# Side-chain substitutions in a nanobody against a Pectobacterium ATPase

The target is an AAA family ATPase from Pectobacterium brasiliense.

Target sequence: MLLYVSGPHGAGKTTLINGLLQYDSFHKAYSYDCHIPDRTAYERASIRITKYLLEQQENIRRSKETDKIILADRGIYDTLCYIDAYLSLGWISKEQHQTLIEHINNLFFIYTRKKRDKVILLIPNIENLSLRLRKRSFDGDTRWMQENEHFSQILHDCYLTRFITLEKLNIIKVIWLINNASVMENIVYLRDELSKNNKDNNESK

Starting nanobody (VHH), numbered sequentially along the chain: QVQLQESGGGLVQAGGSLRLSCAASGNTKRIVVMGWYRQAPGKEREFVAAIFTSGLTDYADSVKGRFTISRDNAKNTVYLQMNSLKPEDTAVYYCASNLTHYWGQGTQVTVSS

The two are predicted to dock like this:
């Protein structure tokens, strides 16, 4: 099974993934190493579409060769959230956003495929995130801290709105996880939720 | 595990108002989003409205401007204020936690012409 771990920066995905990888039932997904030089937001999104397409093809193949859960650190659903945030910030035009959406739909077939991807959406505690960002930037330029907070808030809202839409349209199965507990408590919760979803899949066959 | 209890359903004339409540109990710290779905006889269950713990809201197009979802964080309770009710709003209304993960038992709303 291929399982995506999605979420904005600062959500704690690396810690969660590393914790899950301590169990024999989980393997790390193939990650295509992609250097993204100083590019426009539109170009960065285009490069990420190609990156995630290559990763998905390889990881779907690998997932068929094992009964283990292949953990991917982000996927195309994260790119949907980022381009929504880019549009909201005026970093890309409405026409550019529409072009990127059409490319994603045509390359990934997310509206026409019958099997839904499973996605853990890891949501940071927004109050704690803002406090952490302010602490890190306390000795720095407060203007840069405010701009980073604004982007982070917009991005978090875009994750919530995009993922609720994808789940309402039955495109993905989302495991909603607010990061408000220890990493071990989060892992226990996720393993229990994954056991429930595995029973549902078995019954459907 | 999370338990959801709906209340506030009933019979109302078209153009009237109702307020639904959903109280969550149990392991509520895992709740990210709460919302409402509805199911009319012979139809599939459809999304109505949702509210995140952040206060972000989302609505089905058919209810925008008429329904308002709200949250009392201290009570782990969400409310659906339904105004300008129409006969097509007649359904069993289900509270849901984390969209489709946990369900209440439902409350009947009937809108007469």

All structures here, and all verdicts on whether binding rises, falls or holds, come from computation rather than measurement.

1. Grafting V33T onto the starting design, the first baseline, is predicted to loosen its grip on the target. The binder's V33, in CDR1, packs against W176 on a target strand. Threonine has nearly the same shape but replaces a methyl group with a hydroxyl, which may be poorly accommodated against the indole ring. The variant cannot be placed reliably on the target, so this remains an inference from the original contact. V33 stays.

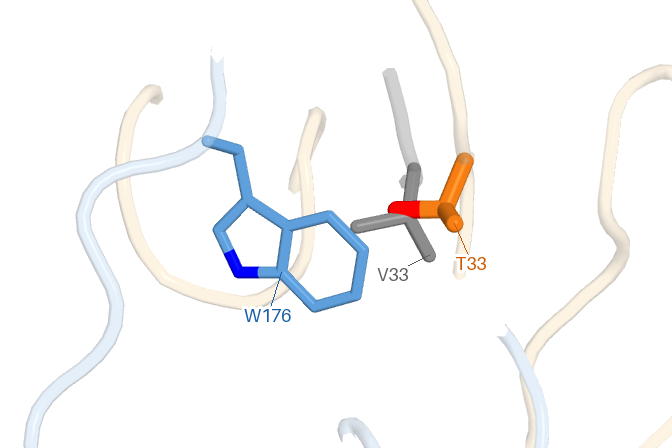
The V33T substitution beside target W176, with the old side chain in gray, the new one in orange and target residues in blue. Here and below, any dashes link polar atoms that lie close in one sampled model; only those that persist from model to model count as bonds in the text.

2. With H101Y, the binder is predicted to hold the target less firmly. H101, in CDR3, hydrogen-bonds to the backbone of target V174 and to the helix residue E193, while resting against I175. No dependable binding geometry emerges for the tyrosine variant. Its longer ring plausibly carries the polar group too far out for a site between a strand and a helix. The baseline is unchanged.

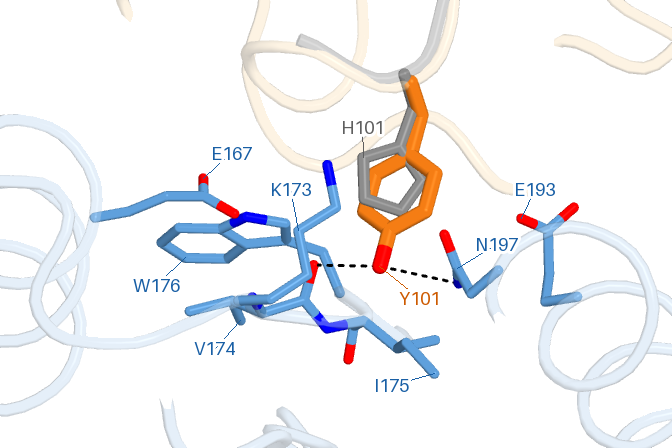
H101Y shown with target V174, I175, W176, E193 and their neighbors.

3. After V32T, the predicted affinity for the target is lower. The binder's V32, in CDR1, sits against the target strand residues I123, W176 and I178, a largely nonpolar patch. The variant's position on the target is uncertain, but burying a hydroxyl there would probably cost it its water partners with little in return. Valine is retained.

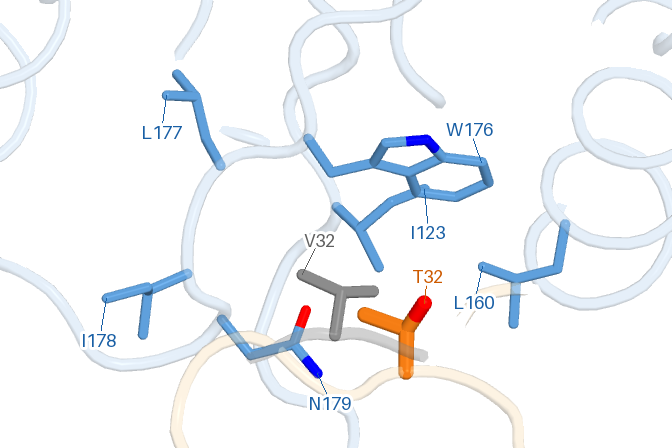
V32T shown with target residues including I123, W176 and I178.

4. Introducing Y102F weakens the modelled binding. In the baseline, Y102 of CDR3 donates a hydrogen bond to target E193. Phenylalanine keeps the ring and removes the hydroxyl, and the variant has no well-defined docking arrangement. One reading is that a wholly nonpolar side chain is ill suited to this charged stretch of the target helix, which does not imply that tyrosine itself is required. The substitution is dropped.

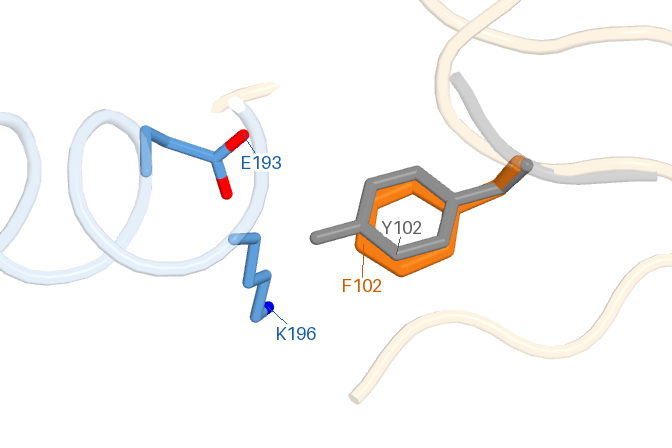
Y102F shown with target E193 and K196.

5. With T100Q, the binder is expected to hold the target more firmly. T100, in CDR3, has no persistent contact with the target, whereas the longer glutamine just reaches E167 on a target helix. An uncharged amide, able both to donate and to accept hydrogen bonds, is a reasonable match for a polar surface, although so light a touch does not fully explain the gain. This variant becomes the baseline.

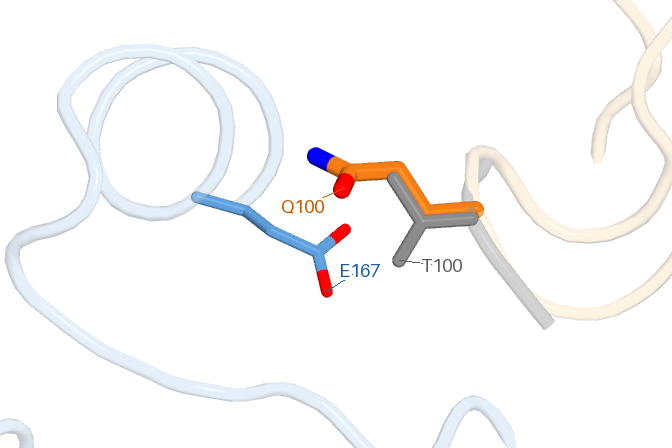
T100Q shown with target E167.

6. After Y59Q and Y102K together, the computed affinity is higher. The binder's Y59, in CDR2, only grazes target K168, and Q59 makes no lasting contact. Y102 by now merely brushes target E193, and its replacement, K102, lies near the like charge of target K196, which would ordinarily be unfavorable. The contacts do not account for the improvement, and neither substitution can be credited alone. Both are carried forward.

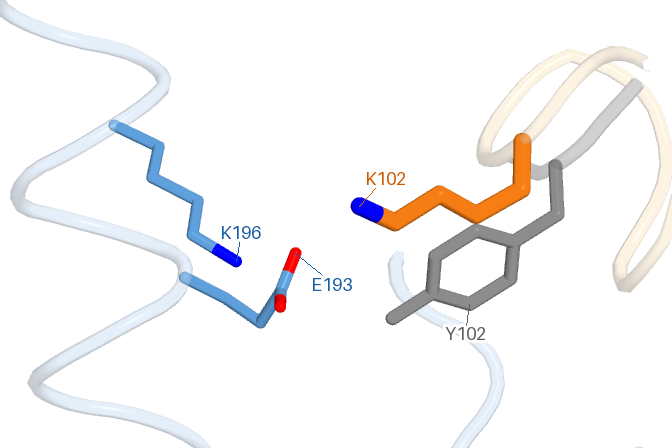
Y102K shown with target E193 and K196.

7. Grafting H101Q onto the baseline greatly improves its predicted grip. In this baseline, H101 lies against target E193 and hydrogen-bonds to it. Glutamine keeps that bond, packs against target I175 and forms a hydrogen bond to the backbone of target W176. Its slim, flexible chain appears to place an amide where it can link strand and helix, something the bulky tyrosine presumably cannot do. Elsewhere, the binder's R30 gains a hydrogen bond to the backbone of target I178, and its Q100 settles against target E167, suggesting that the whole binder seats better. Q101 joins the baseline.

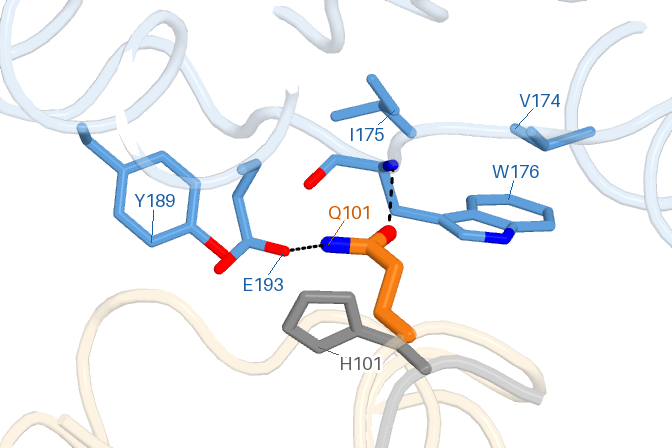
H101Q shown with target V174, I175, W176, Y189 and E193.

8. With R30F, the binder holds the target less firmly in the prediction. R30, in CDR1, hydrogen-bonds to the backbone of target I178 and E185 and also to N180 and N186, while packing against N186 and Y189. Phenylalanine lies against target L177, A181, E185, N186 and Y189, but its side chain cannot replace those bonds. The rest of the binder adjusts: V32 trades target I123 for L177, N98 gains a hydrogen bond to target Y189, and Q101 loses its bond to target E193. The new packing apparently does not repay the lost polar network, and R30 is kept.

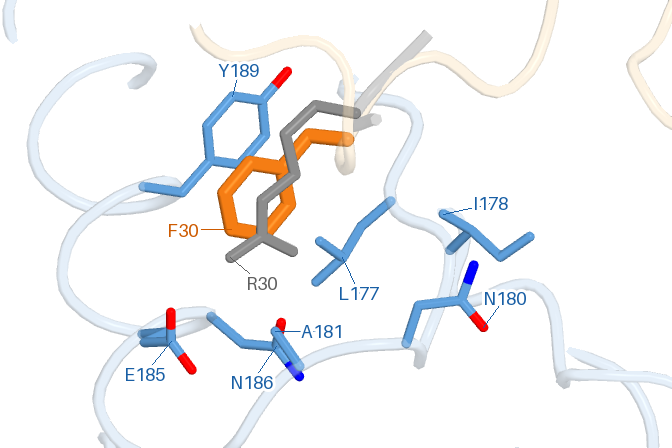
R30F shown with target residues including I178, N180, E185, N186 and Y189.

9. After R30H, the expected affinity is lower. Histidine packs against target L177, N186 and Y189 but makes none of arginine's hydrogen bonds, despite being polar. Taken with the phenylalanine variant, this suggests that the site depends on arginine's reach and on the spread of donors across its guanidinium group. The baseline stands.

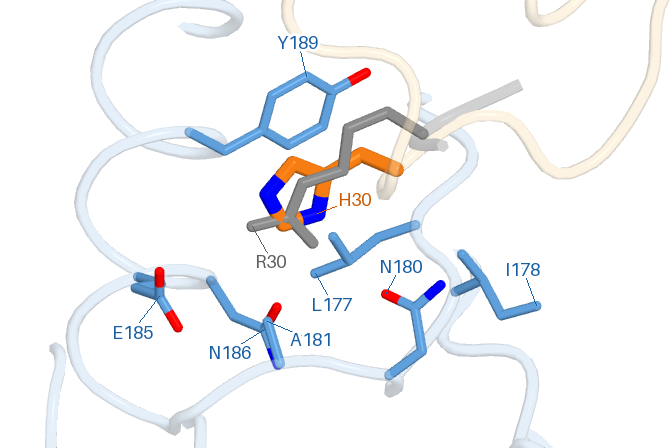
R30H shown with target residues including L177, N180, N186 and Y189.

10. Placing K29T in the baseline leaves its predicted grip about the same. The binder's K29, in CDR1, hydrogen-bonds through its backbone to N180 in a target loop, and threonine does likewise. The salt bridge from K29 to target E185, seen in the starting design, is already absent from this baseline, so the lysine side chain probably has little to lose. With no clear gain, K29 remains.

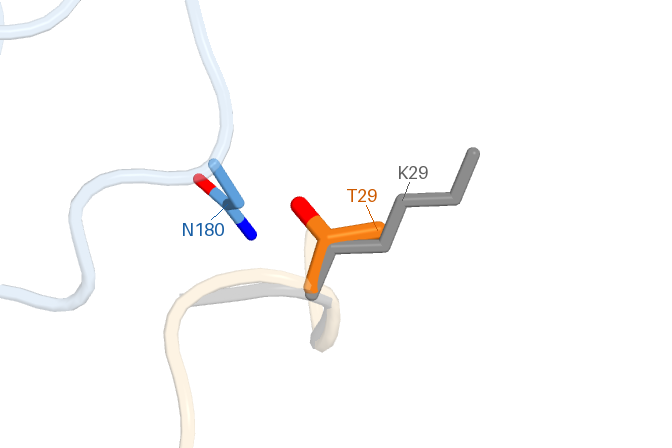
K29T shown with target N180.

11. With V33P and Q101I together, the binder is predicted to hold the target far less firmly. No trustworthy model of the complex results, so only the original contacts offer guidance. Proline removes a backbone NH and constrains CDR1 where V33 meets target W176. Isoleucine lacks the amide with which Q101 bonds to target E193 and the W176 backbone. Either change could be damaging, and their shares cannot be separated. Both are discarded.

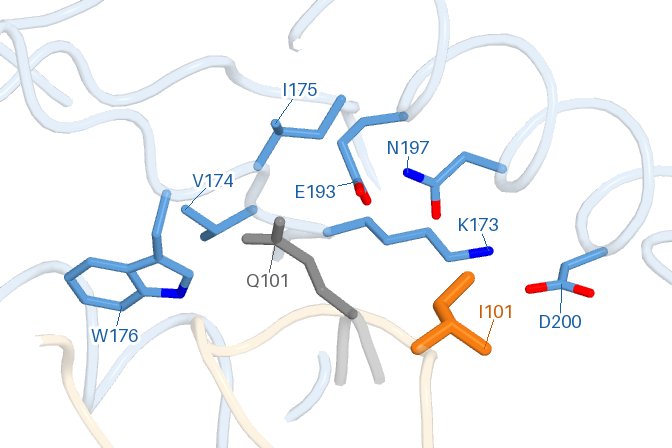
Q101I, with the variant laid onto the earlier design's pose, shown with target residues including I175, W176 and E193.

12. After K29N and Q101N together, the modelled affinity is lower. The binder's N29 preserves the backbone hydrogen bond to target N180. N101, one methylene shorter than glutamine, bonds to the backbone of target V174 but gives up the packing on I175 and the bonds to W176 and E193. The contacts point to insufficient reach at position 101 as the likelier cause, though neither substitution is tested alone. The baseline keeps K29 and Q101.

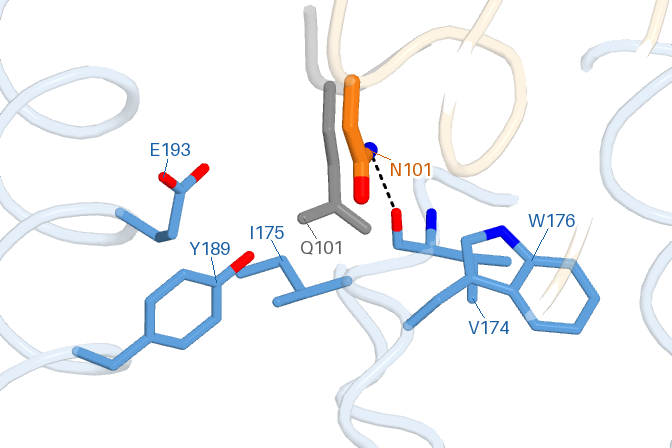
Q101N shown with target V174, I175, W176, Y189 and E193.

13. Grafting Q100R onto the baseline loosens its computed grip. In the current complex, the binder's Q100 is well engaged: it hydrogen-bonds to the target loop residues R116 and N170 and to the backbone of E167, against which it also packs. Arginine only skims target E167, K168 and N170. Its side chain cannot accept hydrogen bonds as an amide does, and its positive charge may be unwelcome near target R116 and K168. Glutamine stays.

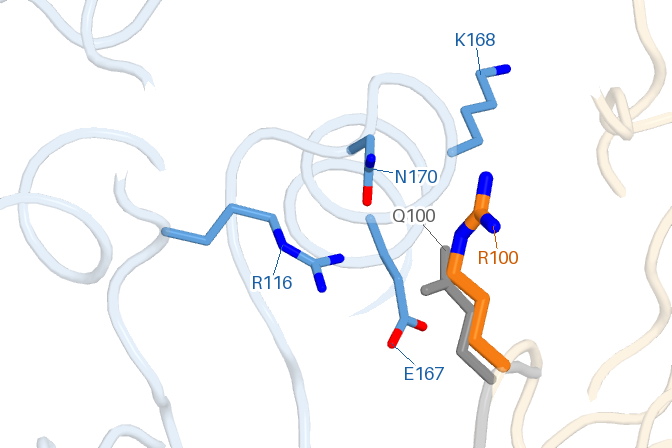
Q100R shown with target R116, E167, K168 and N170.

14. With D58T, the binder is expected to hold the target less firmly. D58, in CDR2, packs against target I164 and forms a salt bridge with K168 on the same helix. Threonine keeps the packing but offers K168 only a neutral hydrogen bond, and the binder's Q100 loses its bond to the backbone of target E167. The charge pair therefore seems to contribute more than a hydroxyl can, perhaps also by steadying neighboring contacts. D58 is retained.

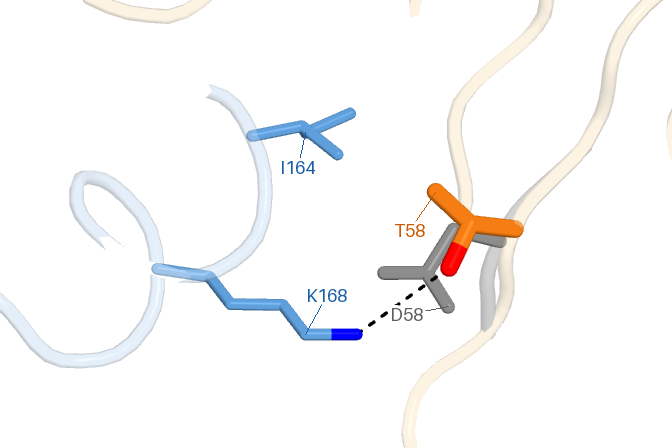
D58T shown with target I164 and K168.

15. After F52W, the predicted affinity is much lower. The binder's F52, in CDR2, fits among target L160, I164 and W176, where helix and strand form a shared hydrophobic surface. The tryptophan variant finds no convincing placement. Its larger ring system probably overfills a space that suits phenylalanine, although no clash can be confirmed. The substitution is not adopted.

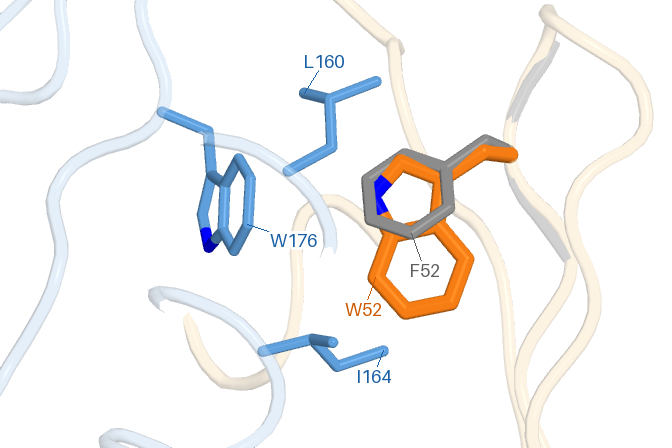
F52W, with the variant laid onto the earlier design's pose, shown with target L160, I164 and W176.

The best design overall is the variant from paragraph 7, carrying Y59Q, T100Q, H101Q and Y102K. It is predicted to bind far better than the starting design, and its interface is modelled with confidence.

Final sequence: QVQLQESGGGLVQAGGSLRLSCAASGNTKRIVVMGWYRQAPGKEREFVAAIFTSGLTDQADSVKGRFTISRDNAKNTVYLQMNSLKPEDTAVYYCASNLQQKWGQGTQVTVSS

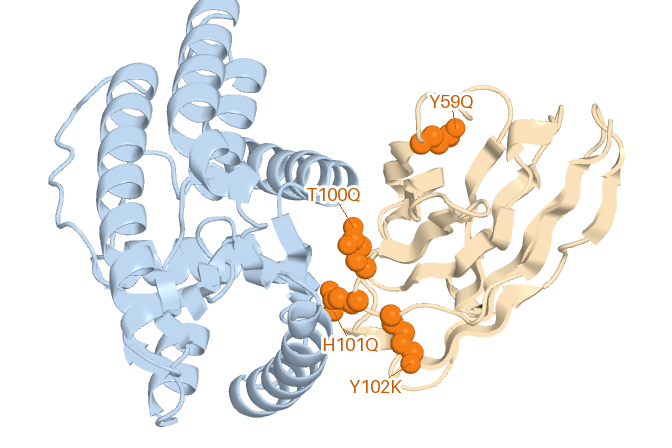
The whole final complex, with the target in pale blue, the binder in pale orange and the side chains that differ from the start as orange spheres.

For this target, the predictions favor a closely fitted nonpolar center over L160, I164, W176, I123 and I178. The binder supplies it with V32, V33 and F52, supported by the framework residue F47 and by L56, N98 and L99, none of which is varied here. The valines are best kept free of hydroxyl groups, and position 52 favors phenylalanine over the larger tryptophan.

Around that center, the predictions favor polar side chains of particular length and charge. On the binder, these are arginine at 30 for the backbone and amide groups between target I178 and N186, aspartate at 58 for target K168, glutamine at 100 for target R116, E167 and N170, and glutamine at 101 to join the target's W176 backbone to E193. Position 29 acts through its backbone and tolerates threonine, while Q59 and K102 are favored as a pair without a clear structural reason. The changes to avoid are phenylalanine or histidine at 30, loss of the charge at 58, arginine at 100, phenylalanine at 102, and a bulky or, probably, a shorter or nonpolar side chain at 101.